# Nanobody design against a PadR transcription regulator

The target is a bacterial transcription regulator PadR N-terminal domain-containing protein.

Target sequence: MTQSISDLEVLALAALLRLGEDAYGIAIRDDIAARTGRDVSIGSLYKALQRLEDRGLVDAWIGEPTSVRGGRAKKHFRVLPAGKEALEASLRSLQNMVDGLGLDWKAS

Starting nanobody (VHH), numbered sequentially along the chain: EVQLLESGGGEVQPGGSLRLSCAASGFTVSDYVMHWYRQAPGKQREWVSTIDTYGYTYYAESVKGRFTISRDNAKNTLYLQMSSLRAEDTAVYYCARRDKRIPNTYVWGQGTLVTVKP

A model of the two together, with the target as the first chain:
Amino acid sequence: MTQSISDLEVLALAALLRLGEDAYGIAIRDDIAARTGRDVSIGSLYKALQRLEDRGLVDAWIGEPTSVRGGRAKKHFRVLPAGKEALEASLRSLQNMVDGLGLDWKAS
Amino acid sequence: EVQLLESGGGEVQPGGSLRLSCAASGFTVSDYVMHWYRQAPGKQREWVSTIDTYGYTYYAESVKGRFTISRDNAKNTLYLQMSSLRAEDTAVYYCARRDKRIPNTYVWGQGTLVTVKP
Repeated sequence: MTQSISDLEVLALAALLRLGEDAYGIAIRDDIAARTGRDVSIGSLYKALQRLEDRGLVDAWIGEPTSVRGGRAKKHFRVLPAGKEALEASLRSLQNMVDGLGLDWKAS
Repeated sequence: EVQLLESGGGEVQPGGSLRLSCAASGFTVSDYVMHWYRQAPGKQREWVSTIDTYGYTYYAESVKGRFTISRDNAKNTLYLQMSSLRAEDTAVYYCARRDKRIPNTYVWGQGTLVTVKP
């Protein structure tokens, strides 16, 4: 039985899939803003990512320190197979709910 | 010491069923997201199923409707019930959990072989 994921978790998973294996919080936030116009706080995003990690939908690790002297390692994220499945299931559910309503929501 | 021990593999005809077990020691199964993976000869290890700490389950498309992941907290054991088995399900099956002390690292069992005859 698959539990639904939140709106922000859907966006985070999609951003991670687009950005690939070297995705970190600021890059994810910036992708969401560029694609949707939503300005999500970094704190809210990290809470969503933590929930996804706790559920086995993403994996997280401490990446290489930056090349800047004294730079701190960043927490990086990757979508796990269960995370991709959860995203696809969420999208299918939404598609089923809106199907047949005549909504003009697909951009071209 | 955290350990995972798979069992229940064997030889089965197409369409048959098997139940795999993963006995856990050194931790409580219900406190962790638990996974099943499999590796066919000459192929990369692939994800099969996940059960999260709330008990929700996730499946690879290739096994949906045929496999069921579950756990028995009293026995501290993870299960994979496999039915409608096909030749392409032949693989060594592993249970896994994250090593919370070392990011991006998993604890793996030694695996149990499932052979579905052609």

All structures and effects on binding described here are computed predictions, not measurements.

1. Y58Q, in the binder's CDR2, weakens predicted binding relative to the starting design. The tyrosine hydrogen-bonds to target R55 and rests against target L57 and A82. Glutamine keeps a polar tip but gives up the ring, which may cost that packing, although the variant cannot be placed reliably enough to tell. The starting design remains the incumbent, the best design so far.

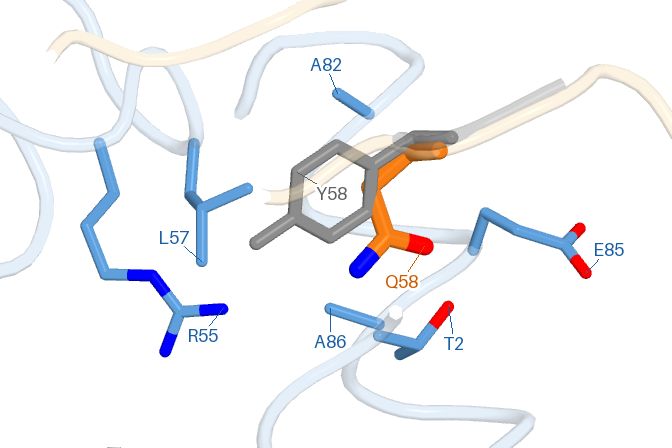
Y58Q near target R55, L57 and A82, with the old side chain in gray, the new one in orange and target residues in blue. These views use one predicted model apiece and draw its polar contacts as dashes; only those that persist from model to model count as bonds in the text.

2. R98Q, in CDR3, leaves predicted binding about the same, and the change is not kept. The arginine forms salt bridges with target E53 and D59, which neutral glutamine cannot do. The variant's binding geometry is uncertain, so the contacts do not explain why losing the charge is tolerated.

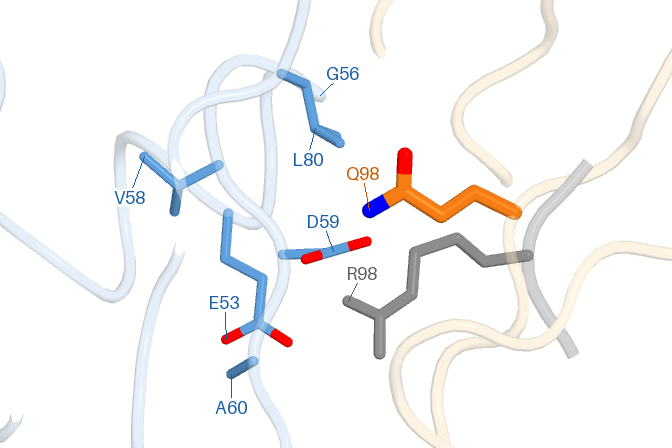
R98Q beside target E53, D59, A60 and L80.

3. With N104Y, in CDR3, predicted binding is stronger, and this design becomes the incumbent. The asparagine lies against target W61 alone. Tyrosine keeps that contact, extends to target D22, D59 and R78, and hydrogen-bonds to D22. Its broad ring probably suits the surface of the target's strands while carrying a hydroxyl out to the nearby loop. Elsewhere, binder W47 meets target E85, and binder T53 gains a hydrogen bond to the backbone of target D54.

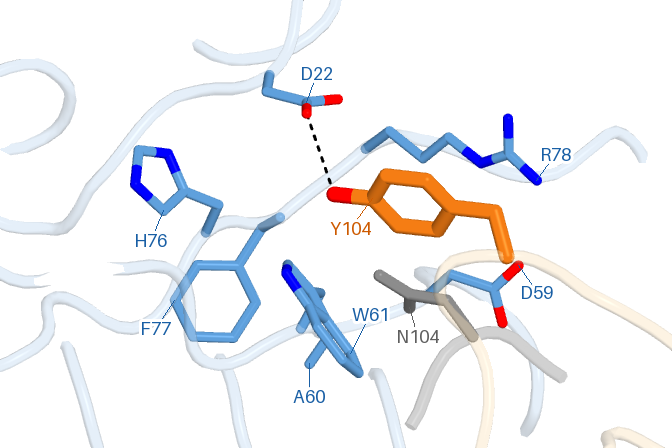
N104Y among target D22, D59, W61 and R78.

4. I102G, also in CDR3, strengthens predicted binding and is carried forward. Isoleucine and glycine both only graze target W61, so direct contact does not account for the gain. Binder Y104 now also rests on target A60, which suggests that a smaller, more flexible residue lets the loop settle against the strand.

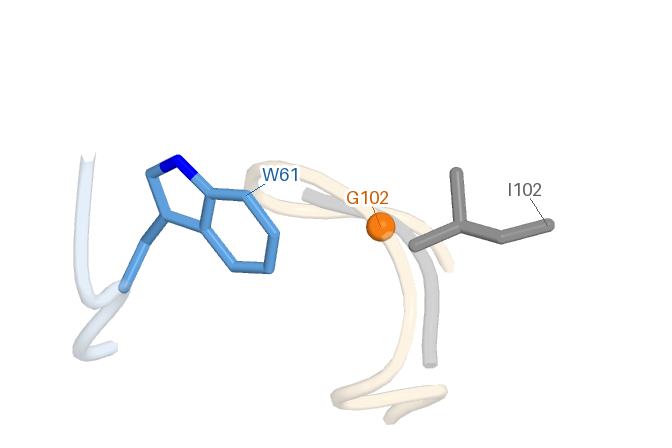
I102G next to target W61.

5. Y56G, in CDR2, gives stronger predicted binding and a new incumbent. The tyrosine leans on target Q3, whereas glycine hardly reaches it. No new contact explains the result. One possibility is that CDR2 fits more easily beside the target's N-terminus without the bulky ring.

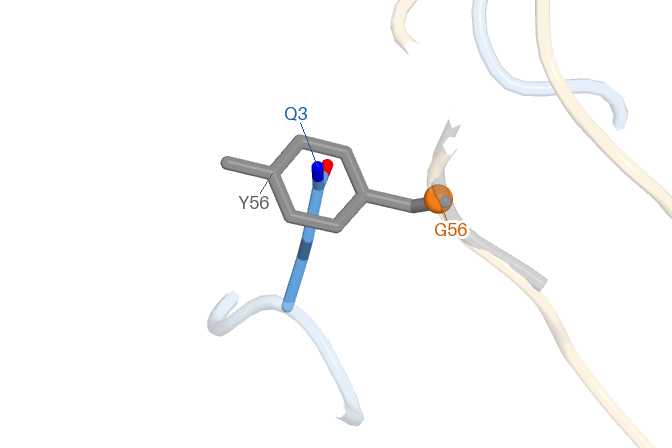
Y56G next to target Q3.

6. After V33K, in CDR1, predicted binding is far weaker, and the incumbent stands. The valine sits against target G56, in a loop just after a helix. The lysine variant has no dependable modelled placement. A plausible inference is that this close approach has room for a short nonpolar side chain but not a long charged one.

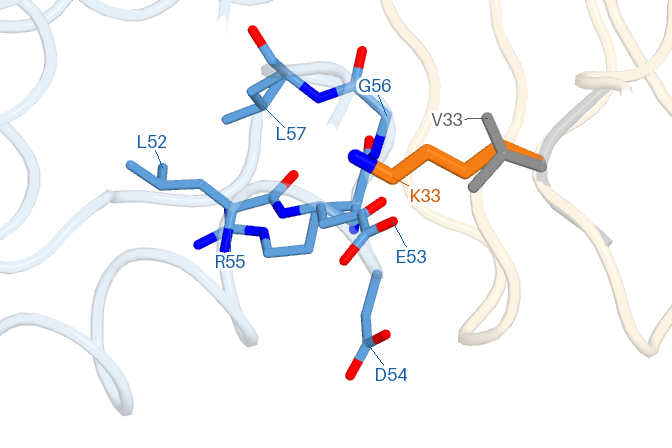
V33K, laid onto the earlier design's pose, near target E53, D54, R55 and G56.

7. Y54N, in CDR2, makes no appreciable difference to predicted binding and is not adopted. The tyrosine contacts target R55, while asparagine finds no lasting partner. Backbone hydrogen bonds appear between binder T57 and target M1 and between binder Y104 and target R78. These may offset the loss, or the ring may contribute little to begin with.

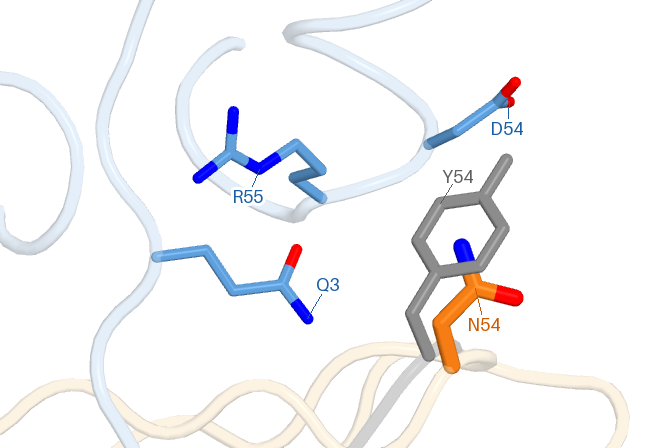
Y54N with target Q3, D54 and R55.

8. Y104V makes predicted binding weaker, so the tyrosine stays. Valine still touches target D59 and W61, but loses the hydrogen bond to target D22 and the packing against D22, A60 and R78. Neighbouring CDR3 contacts also go: binder K100 with target E53, binder P103 with target W61, and the packing of binder Y106 against target D59. A short hydrophobic side chain seems to replace only part of what the ring provides.

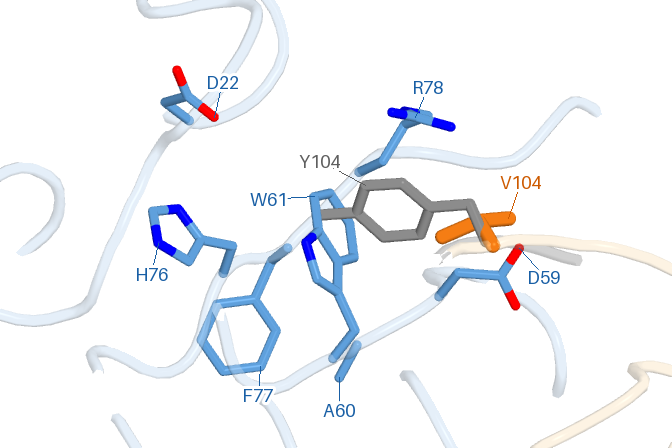
Y104V among target D22, D59, A60, W61 and R78.

9. With R98H, predicted binding is weaker than the incumbent's, and the change is dropped. Here the arginine forms a salt bridge with target D59 and a hydrogen bond to the backbone of target A60. Histidine instead hydrogen-bonds to D59 and touches target L80. Binder Y104 loses its packing on target D22 and D59, and binder K100 switches from target E53 to D54. Since glutamine is tolerated in step 2, on an earlier design, the cost may come from this rearrangement of CDR3 rather than from lost charge alone.

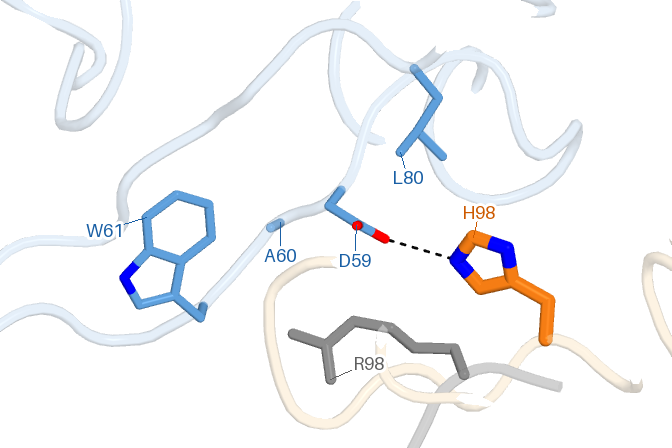
R98H beside target D59, A60, W61 and L80.

10. Y104G leaves predicted binding far weaker and is discarded. With no side chain, the position only brushes target D59 and R78, giving up both the ring's packing and the hydrogen bond to target D22. Binder W47 also stops packing against target E85, as does binder Y106 against target D59. The larger loss than with valine is consistent with glycine covering even less of this surface.

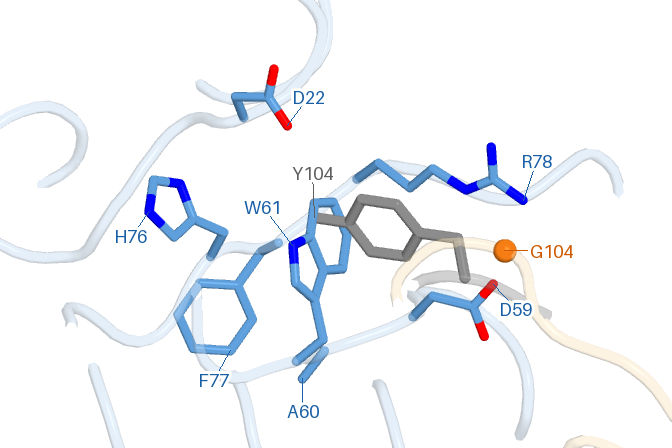
Y104G among target D22, D59, W61 and R78.

11. Y104N, which restores the starting residue, greatly weakens predicted binding, and the incumbent is unchanged. Asparagine touches and hydrogen-bonds to target R78 but leaves the rest of the tyrosine's patch uncovered. The salt bridge from binder K100 to target E53 is also lost. A polar group alone apparently cannot stand in for the ring, even with gains elsewhere such as binder T50 against target A82.

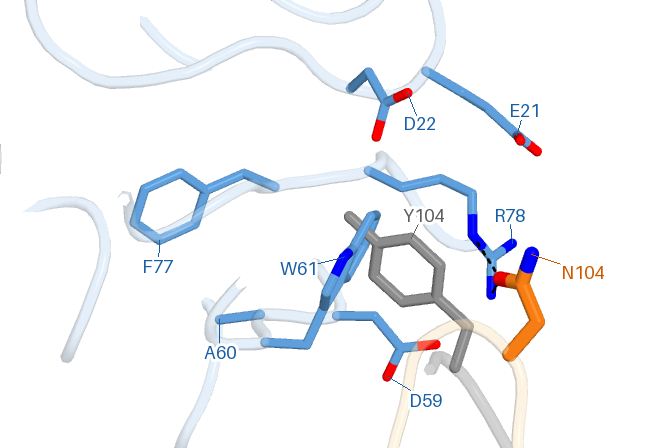
Y104N with target D22, D59, W61 and R78.

12. Y58R yields stronger predicted binding, and the variant takes over as the incumbent. The tyrosine's hydrogen bond to target R55 and its packing on target L57 and A82 disappear, as does the contact of binder Y54 with R55. Arginine stays against target A86, reaches target T2, hydrogen-bonds to the backbone of target Q3 and forms a salt bridge with target E85. Its length and positive charge probably let it link the target's N-terminal segment to the acidic side chain on the helix.

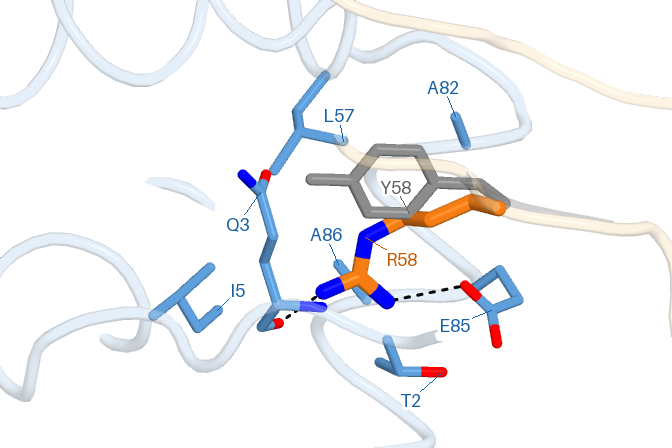
Y58R among target T2, Q3, L57, A82, E85 and A86.

13. Y104G, now made on the incumbent carrying R58, weakens predicted binding and is again set aside. Glycine retains only a glancing contact with target R78. Binder K100 loses its salt bridge to target E53, and binder Y106 its packing on target D59. The drop is less severe than in step 10, perhaps because binder R58 and K64 gain packing on target A82 and E85, respectively.

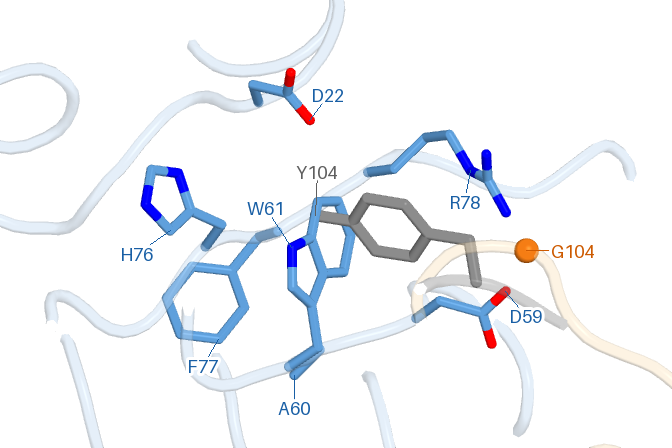
Y104G beside target D22, D59, A60, W61 and R78.

14. R101Y, in CDR3, makes predicted binding much weaker, so the arginine is retained. It only skims target W61, and the tyrosine has no consistent contact, so the effect looks indirect. Binder Y104 loses its hydrogen bond and packing with target D22, and binder K100 parts from target E53. The arginine may support the loop's shape, or its charge may suit this acidic region of the target.

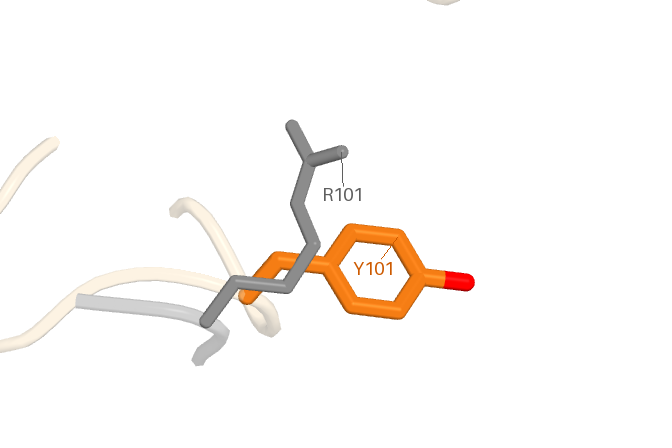
R101Y, with no target residue close enough to be drawn.

15. With T57P, in CDR2, predicted binding is essentially unchanged, and the incumbent stays. Threonine hydrogen-bonds to the backbone of target M1, whereas proline has no hydrogen-bond donor and makes no persistent contact. That bond to the end of the chain may be worth little, or new packing of binder T50 on target A82 may compensate.

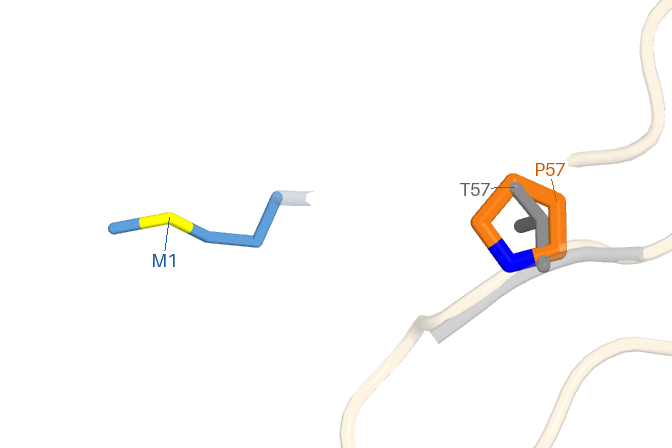
T57P next to target M1.

16. R58N results in weaker predicted binding and is not kept. Asparagine rests only on target A82, giving up the salt bridge to target E85, the hydrogen bond to the target Q3 backbone and the packing on target T2 and A86. Together with glutamine in step 1, this suggests that a neutral amide offers neither tyrosine's packing surface nor arginine's reach and charge.

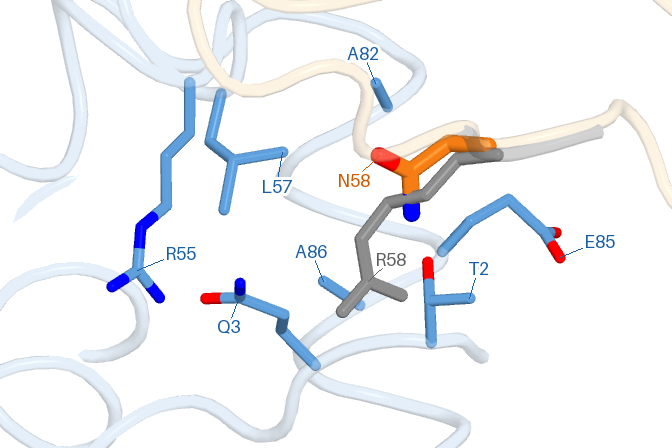
R58N among target T2, Q3, A82, E85 and A86.

The best design overall is the incumbent from step 12, Y56G+Y58R+I102G+N104Y. Its predicted binding is far stronger than the starting design's, and its interface is modelled with confidence.

Final sequence: EVQLLESGGGEVQPGGSLRLSCAASGFTVSDYVMHWYRQAPGKQREWVSTIDTYGGTRYAESVKGRFTISRDNAKNTLYLQMSSLRAEDTAVYYCARRDKRGPYTYVWGQGTLVTVKP

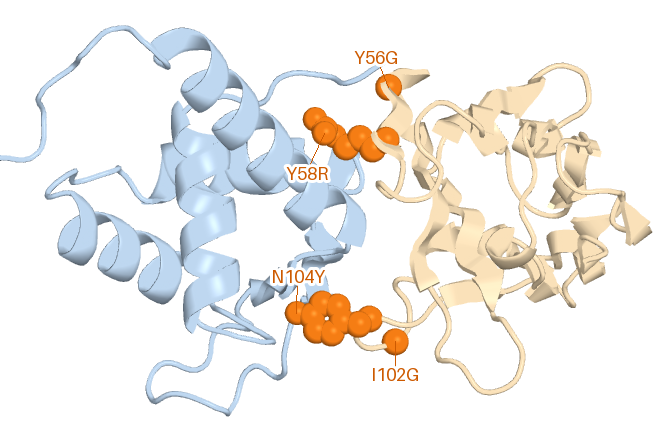
The whole final complex, with the target in pale blue, the binder in pale orange and the side chains that differ from the start as orange spheres.

Against the target's strands, the predictions favor tyrosine at binder position 104, where it covers target D59, A60, W61 and R78 and hydrogen-bonds to target D22. Around it, binder R98 and K100 pair positive charges with target D59 and E53, while binder P103 and Y106 rest on target W61 and D59. Of these neighbours only R98 is tested, and its charge is dispensable in the starting design.

On the helix and N-terminal side, the predictions favor a long, positive arginine at binder position 58, reaching target E85 and the Q3 backbone. Framework residues W47 and K64 also meet that helix, though no step tests them. A small valine suits binder position 33, and glycine is preferred to the original bulky residues at binder positions 56 and 102. Binder positions 54 and 57 each tolerate the change tried.

For predicted binding, the binder changes to avoid are smaller residues at 104, neutral amides at 58, lysine at 33, histidine at 98 and tyrosine at 101. Positions 101 and 102 matter despite scarcely touching the target, so a change anywhere in CDR3 is worth checking for its effect on how Y104 sits.